Antibody recognition of a bacterial ROF superfamily protein

The surface covered by this antibody Fv consisted mostly of β-strands, with adjoining loops, and mixed nonpolar side chains with polar and charged ones. It belonged to a bacterial protein of the Modulator of Rho-dependent transcription termination (ROF) superfamily.

Target sequence, possibly a single domain: MLDCDKHDYIEIVCLYRYPLLLTLHNGDMLSGTAIDTRYNATRQECLVLQQQSTQQLLPLSQIRQLKVTVDNPHLQQLIF

Starting design: VH: QITLKESGPTLVKPTQTLTLTCTFSGFSSSDSVPSASWIRQPPGKALEWLASIERFGVKYYNPSLKSRLTVTKDTSKNQVVLTMTNMDPVDTATYYCARIFGGGLAYWGQGTLVTVSS VL: DIQMTQSPSSLSTSVGDRVTITCRASQDIMDFLAWYQQKPGKAPKLLIYDADKLQSGVASRFSGSGSGTDFTFTISSLQPEDVATYFCQQLFTFYGTFGQGTKLEIK

Computed backbone of the complex, before any changes:
């Protein structure tokens, strides 16, 4: 599903709670903070996305691009 | 093909509340409910982003107008509704709904001119 | 609050000419910039996203470049149908700020 290099970057954005702008394969855009990864009921690996006061499960397979919206030493963007 | 259409009043009196509806069509039943944004443009002036609502229902508002704006989504009707309170003649503008796609506003309705006058 | 300063405010040139329009952001917005074309009485049309990526179905004579605070939009060879107002939008803050627009006319 996702290669090792991309999993490492996902762990970094979750660890540091970076604010993100996500573009999905269907063209939608979302903003929020990644806080964890989790499998959903259908065994898809998901990003746990914090949006304001709520959390959402977003399957990694739906994400086309992740951009970090703050200066940081790890990454500017990740293409899935 | 996804299309968007704005509907609502074209003439509003000062202090009244404006309610505009964006109806979108042309997406499959398996798609997520589309994200939508509201933008306005006074005649001959720049575009101004008002509000957005995401597929999970999270709402974003232009900070300078936040106290006057409410955006909601009715997925059963494929509609996004903007409410703007305390209208004033300076709010006369063409109001657009649009959908963010791939890093920009890729799909726009035709727009509706709302005139605010006595 | 992120301000977008677009220049020039208007431009008159000839068919076949190279057109250059610039936007400057009041702070670093990385590559979170889009360019739009708007013809009178019509909704805007997205041409460029992420500063330099061409939207599907858009003619290849349109291009964008830049990152950070300084961005450039280019029409390599102006066509009669390119008469319009062009504007940029930052999406760094999600509730995006637009430039004031550049009216492009043919002499």
């Amino acid at each position: 599903m996702l290669d090792c290099d991309k999993h490492d970057y996902i762990e970094i954005v979750c660890l540091y709670r970076y604010p993100l702008l996500l573009t999905l394969h269907n063209g939608d855009m979302l903003s929020g903070t990644a806080i964890d990864t989790r499998y959903n009921a259908t065994r898809q690996e998901c990003l746990v996305l914090q949006q304001q006061s709520t959390q959402q499960l977003l399957p990694l397979s739906q994400i086309r691009q992740l951009k970090v919206t703050v200066d940081n030493p790890h990454l500017q963007q990740l293409i899935f | 093909q996804i299309t968007l259409k704005e509907s609502g009043p074209t003439l509003v009196k000062p202090t009244q509340t404006l309610t505009l509806t964006c109806t979108f069509s042309g997406f499959s039943s398996s798609d997520s409910v589309p994200s939508a944004s509201w933008i306005r443009q006074p005649p001959g002036k720049a575009l101004e982003w008002l509000a957005s609502i995401e597929r999970f229902g999270v709402k974003y508002y232009n900070p300078s107008l936040k106290s006057r704006l409410t955006v909601t989504k009715d997925t059963s009707k494929n509609q996004v509704v903007l409410t703007m309170t305390n209208m004033d003649p300076v709010d006369t503008a063409t109001y657009y709904c649009a959908r963010i796609f791939g890093g920009g506003l890729a799909y726009w309705g035709q727009g509706t001119l709302v005139t605010v006058s006595s | 609050d992120i301000q977008m300063t677009q220049s020039p405010s208007s431009l008159s040139t000839s068919v076949g000419d190279r057109v250059t329009i610039t936007c400057r952001a009041s702070q670093d917005i990385m590559d979170f910039l889009a360019w739009y074309q708007q013809k009178p009485g019509k909704a805007p049309k997205l041409l460029i996203y992420d500063a330099d990526k061409l939207q599907s179905g858009v003619a290849s004579r349109f291009s964008g470049s830049g990152s950070g605070t300084d961005f450039t939009f280019t029409i390599s060879s102006l066509q009669p149908e390119d008469v319009a107002t062009y504007f940029c939008q930052q999406l760094f803050t999600f509730y995006g700020t637009f430039g004031q627009g550049t009216k492009l006319e043919i002499k």

All structures were predicted, and effects on binding were computed from them rather than measured. Binder residues carry HC for the heavy chain or LC for the light chain, and residues without a chain label belong to the target. Numbering is sequential along each chain.

1. Replacing E with S at HC position 54 and F with M at HC position 56, both in CDR-H2, was computed to be strongly unfavorable against the starting design. HC E54 had rested on L30 and hydrogen-bonded to Q51, while HC F56 had covered L30 and Q56. The variant could not be placed reliably on the target, leaving its contacts unknown.

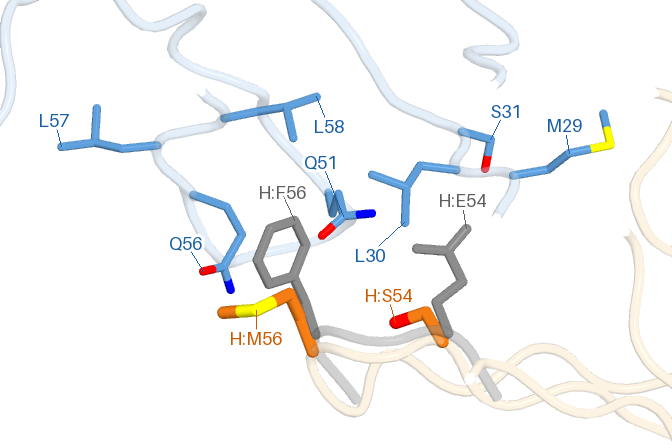
HC S54 and HC M56 laid onto the earlier pose near L30, Q51 and Q56, with old side chains gray, new ones orange and target residues blue. Only one of the repeated predictions is pictured each time, with dashes for its possible hydrogen bonds; the text counts only contacts that most of the models share.

2. R to I at HC position 55 (CDR-H2), with F to V at LC position 32 (CDR-L1), was computed to be strongly favorable. The arginine had touched L24 and hydrogen-bonded to Q62, whereas isoleucine lay against D28 and L30. LC V32 met L21 instead of K67 and T69. Compact nonpolar groups may have suited the target's leucines, although neither replacement was tested alone. Both were carried forward.

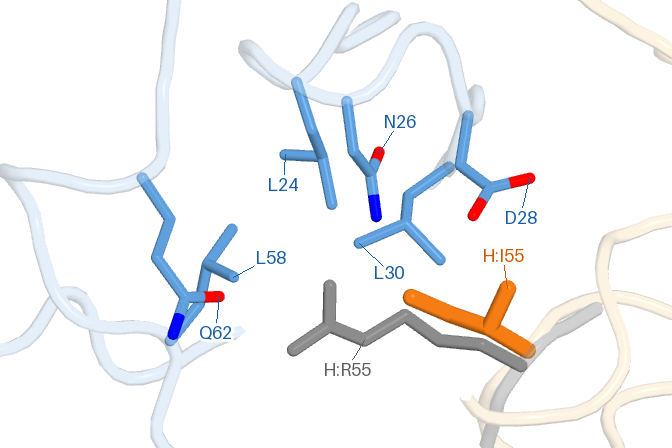
R to I at HC position 55, with L24, D28, L30 and Q62.

3. A variant combining I to L at HC position 55 with R to N at HC position 99 (CDR-H3) was computed to be much less favorable than the best design so far. Leucine only grazed L24, D28 and L30, and the short, neutral asparagine lost arginine's salt bridge to D28. Either loss could have contributed.

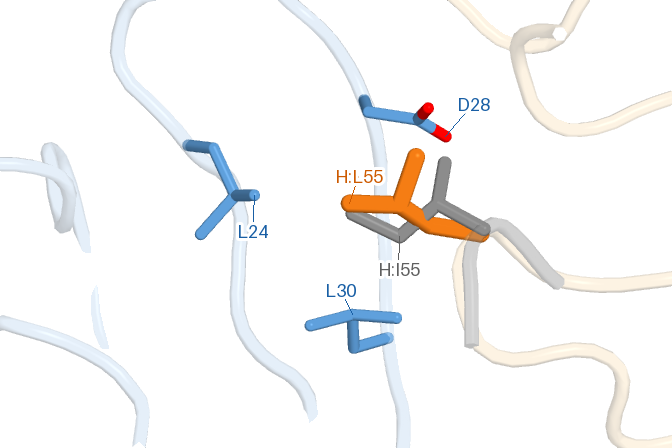
I to L at HC position 55, with L24, D28 and L30.

4. On its own, E to W at HC position 54 was computed to be highly unfavorable. No dependable pose emerged. A bulky, uncharged indole was probably ill suited to the place glutamate had occupied beside L30 and Q51.

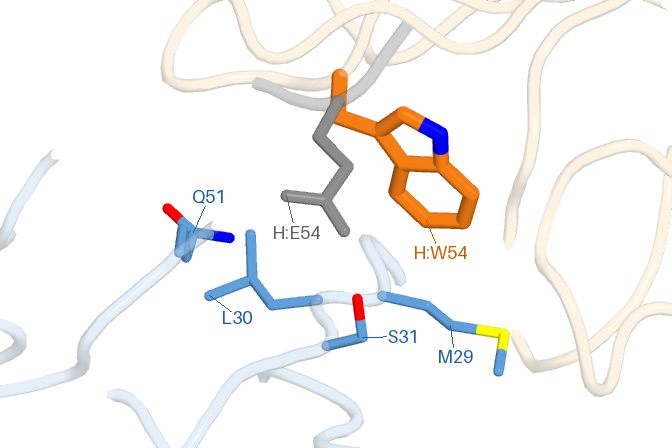
E to W at HC position 54, near L30 and Q51.

5. In CDR-H2, E to H at HC position 54 and V to Q at HC position 58 were together computed to be strongly unfavorable. Histidine bonded to the M29 backbone but gave up L30 and Q51. Glutamine kept valine's contacts with Q51 and Q52 and added a hydrogen bond to Q52. The new bonds apparently did not make up for what was lost.

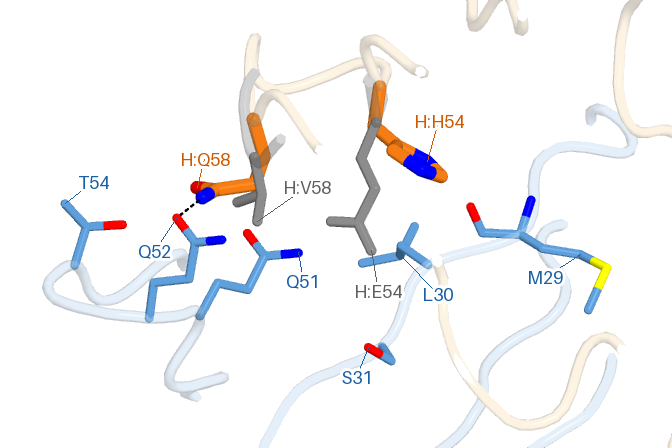
The replacements HC H54 and HC Q58, with M29, L30, Q51 and Q52.

6. F to Y at HC position 56, paired with F to M at LC position 94 (CDR-L3), was computed to be favorable. Tyrosine preserved the ring's packing on L30 and Q56. Methionine retained L21, M29 and L30 and also reached S31, perhaps because a flexible chain followed the strand better. Elsewhere, HC S35 gained a hydrogen bond to D28. This became the best design so far.

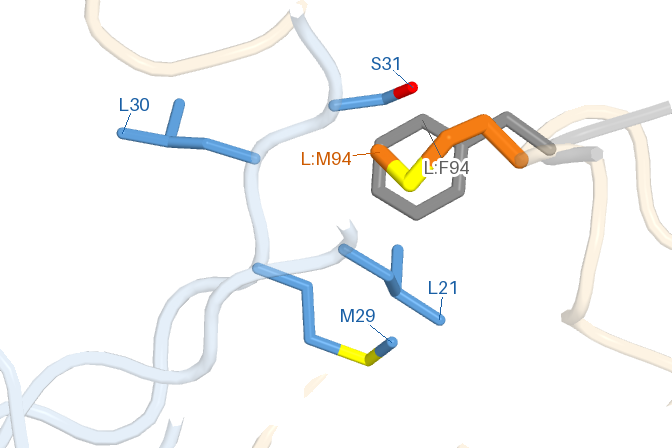
F to M at LC position 94, with L21, M29, L30 and S31.

7. The replacement of F by H at HC position 101, in CDR-H3, was computed to be neutral and was not kept. The smaller ring stayed against G27 but left N26, suggesting that the N26 contact mattered little.

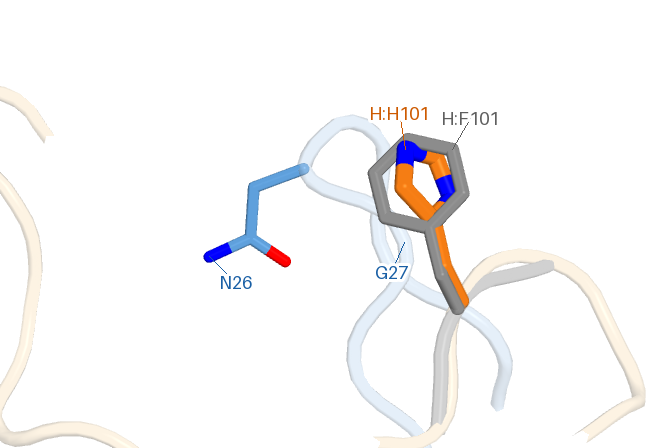
F to H at HC position 101, beside N26 and G27.

8. Little change was computed for Y to F at HC position 56 with G to F at HC position 102 (CDR-H3). HC F56 added L58 to its neighbors L30 and Q56. HC F102 kept glycine's backbone hydrogen bond to G27 and spread over T23, N26, G27 and R64, while HC F101 lost N26. The broader contact brought no predicted gain, and neither replacement was retained.

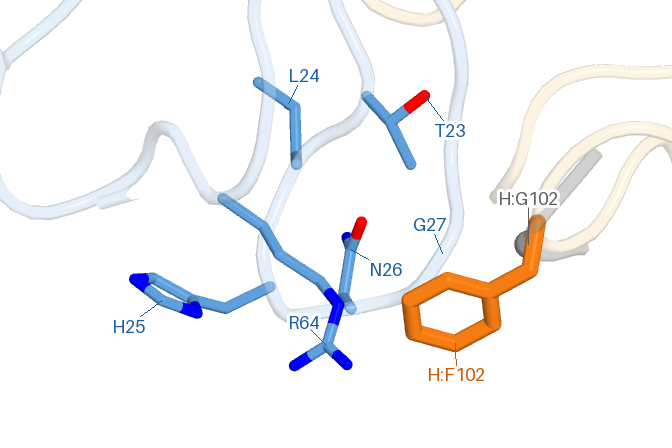
G to F at HC position 102, with T23, N26, G27 and R64.

9. S to K at HC position 35 (CDR-H1) and Y to V at HC position 56 were jointly computed to be very unfavorable. Lysine turned serine's hydrogen bond with D28 into a salt bridge and bonded to the M29 backbone. Valine, however, left L30 and merely brushed Q51 and Q56, and HC E54 lost both L30 and Q51. A loosened CDR-H2 may have outweighed the new charge pair.

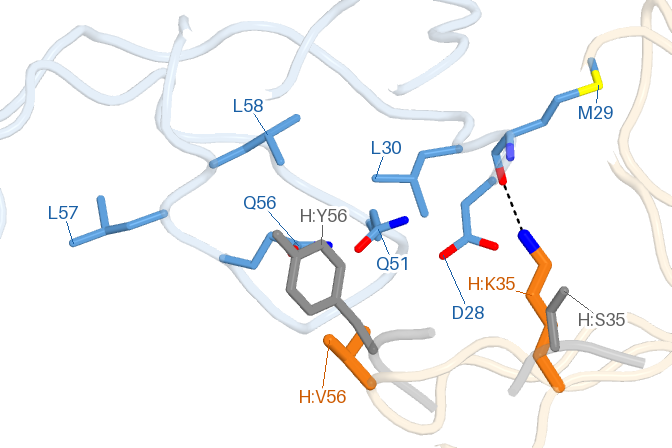
The replacements HC K35 and HC V56, with D28, M29, L30, Q51 and Q56.

10. The variant with Y to H at HC position 60 (CDR-H2) and F to T at HC position 101 was computed to be unfavorable. HC position 60 made only marginal contact before and after, while threonine kept G27 and lost N26. Hydrogen bonds elsewhere shifted from D28 and Q52 toward M29 and S31, so no single cause stood out.

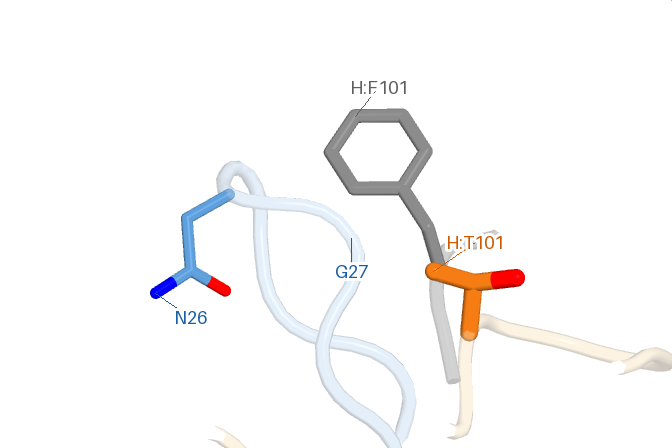
F to T at HC position 101, beside N26 and G27.

11. M to V at LC position 94 was computed to make little difference, and methionine stayed. Valine touched only S31, giving up L21, M29 and L30, which implied that methionine's longer reach was dispensable.

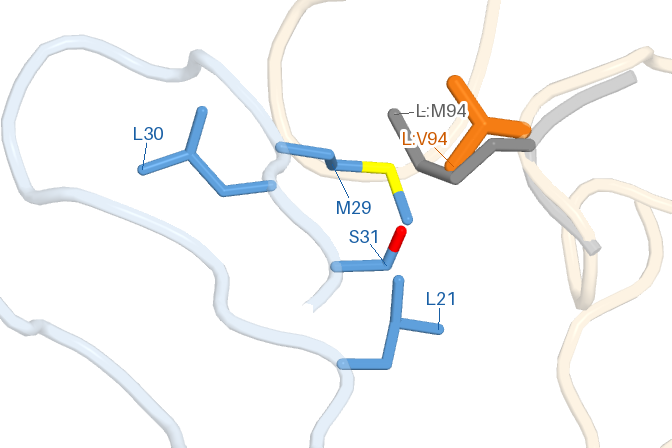
M to V at LC position 94, with L21, M29, L30 and S31.

12. Changing I to L at HC position 100 (CDR-H3) and D to E at LC position 50 (CDR-L2) was computed to be neutral. Leucine still lay on M29, and glutamate kept the salt bridge to K67 while adding a hydrogen bond to Q65. Conserved chemistry probably explained the tolerance, even though HC S35 lost D28 and HC E54 lost L30. The pair was not adopted.

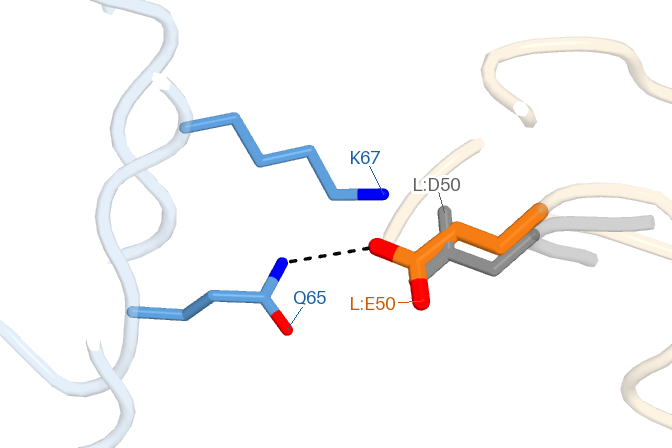
D to E at LC position 50, with Q65 and K67.

13. I to L at HC position 55 with Y to F at HC position 56 was computed to be about level with the best design so far, which stood. Leucine again skimmed L24, D28 and L30, and phenylalanine held L30 and Q56. Tolerance of leucine here pointed to the loss of HC R99 as the likelier fault in variant 3.

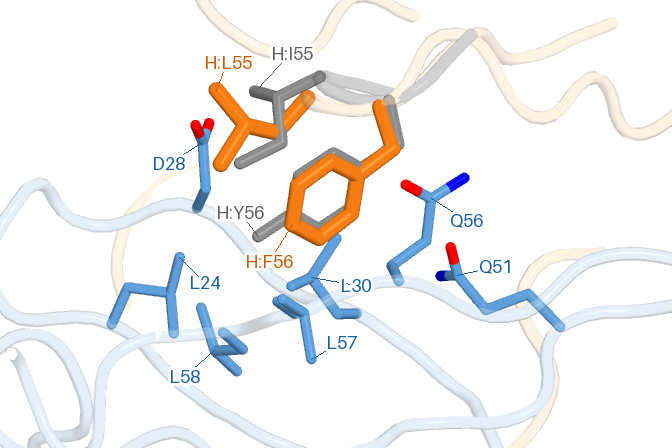
The replacements HC L55 and HC F56, with L24, D28, L30 and Q56.

14. S to G at HC position 35 together with E to L at HC position 54 was computed to be strongly unfavorable. The predicted pose was too uncertain to interpret, but neither new residue had a side chain able to reproduce the earlier hydrogen bonds to D28 and Q51.

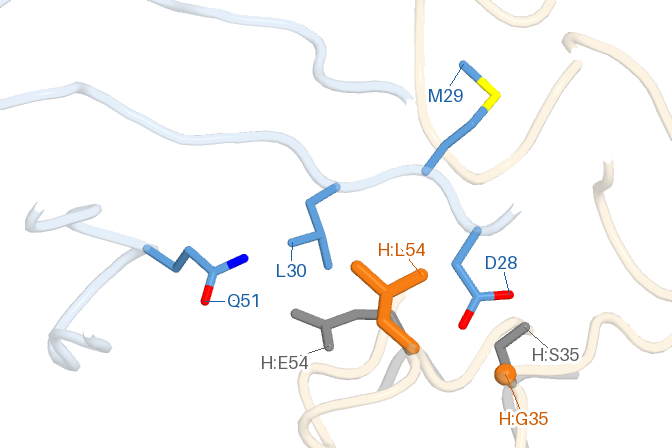
The replacements HC G35 and HC L54, near D28, L30 and Q51.

15. M to D at LC position 30 (CDR-L1) and D to W at LC position 50 gave a variant computed to be far less favorable. LC D30 lay against K67, as methionine had, and formed a salt bridge with it. Tryptophan lost the original bridge to K67 and scarcely reached T23 and Q65. The placement of acids around this lysine may have mattered, or the indole may have fitted poorly.

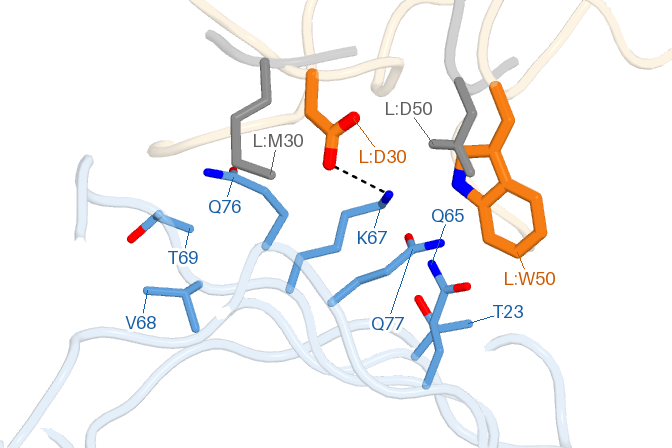
The replacements LC D30 and LC W50, with T23, Q65 and K67.

16. E to D at HC position 54, made alone, was computed to be favorable and was carried forward. Like glutamate, aspartate touched L30 and hydrogen-bonded to Q51, so the contacts did not explain the gain. The shorter side chain may have positioned the same carboxylate with less strain.

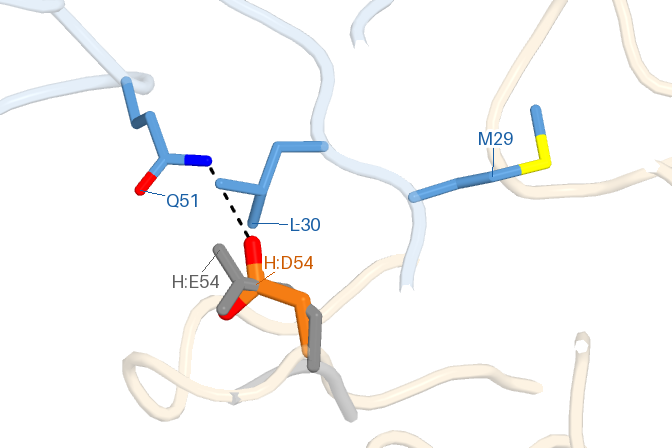
E to D at HC position 54, with M29, L30 and Q51.

17. For Y to F at HC position 56 with F to Y at HC position 101, the computed effect was neutral, and neither was kept. HC F56 retained L30 and Q56 and added L58, while HC Y101 stayed on N26 and G27. The hydroxyl group seemed to matter little at either site.

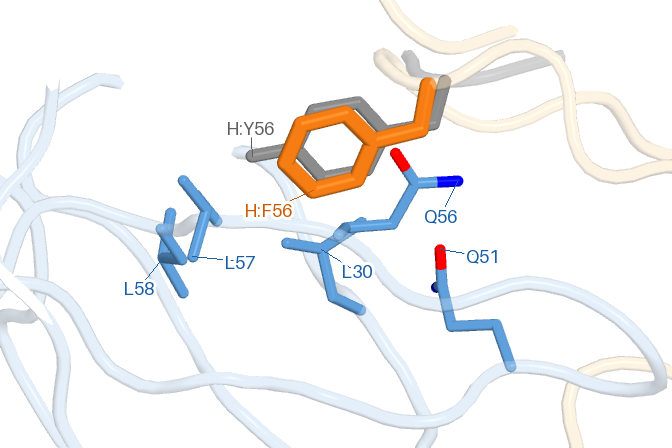
Y to F at HC position 56, with L30, Q56 and L58.

The best design overall was variant 16, computed to be far more favorable than the start and with a confidently predicted interface. It carried the replacements HC D54, HC I55, HC Y56, LC V32 and LC M94.

Final design: VH: QITLKESGPTLVKPTQTLTLTCTFSGFSSSDSVPSASWIRQPPGKALEWLASIDIYGVKYYNPSLKSRLTVTKDTSKNQVVLTMTNMDPVDTATYYCARIFGGGLAYWGQGTLVTVSS VL: DIQMTQSPSSLSTSVGDRVTITCRASQDIMDVLAWYQQKPGKAPKLLIYDADKLQSGVASRFSGSGSGTDFTFTISSLQPEDVATYFCQQLFTMYGTFGQGTKLEIK

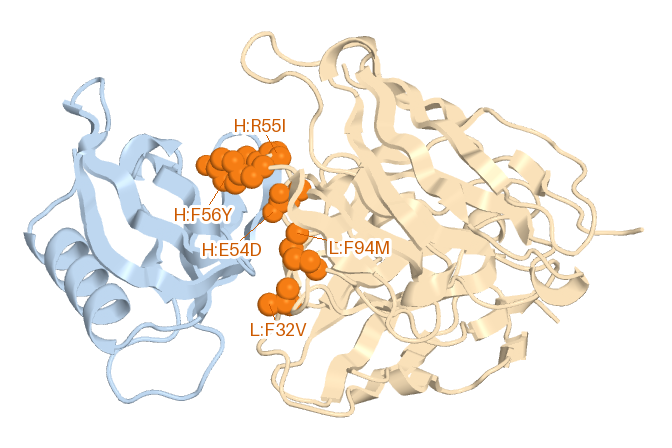
The whole final complex, with the target pale blue, the binder pale orange and side chains that differ from the start as orange spheres.

The predictions favored a binder that covered the target from N26 to S31 and reached across to Q51 and K67. The clearest preference was for an acid at HC position 54, beside L30 and Q51, with aspartate ahead of glutamate. Paired replacements suggested an aliphatic side chain at HC position 55 and an aromatic ring at HC position 56, both near L30. They also supported arginine at HC position 99 and serine at HC position 35 facing D28, an acid at LC position 50 facing K67, and a small nonpolar residue at LC position 32 against L21. There was more latitude at LC position 94, which accepted methionine or valine, and at HC position 101, which accepted several rings.

The predictions argued against giving up the acid at HC position 54, since every variant that did so fared far worse. With less certainty, they also argued against removing the ring at HC position 56 or the existing charged partners of D28 and K67. Extra contacts alone were no guide to better predicted binding.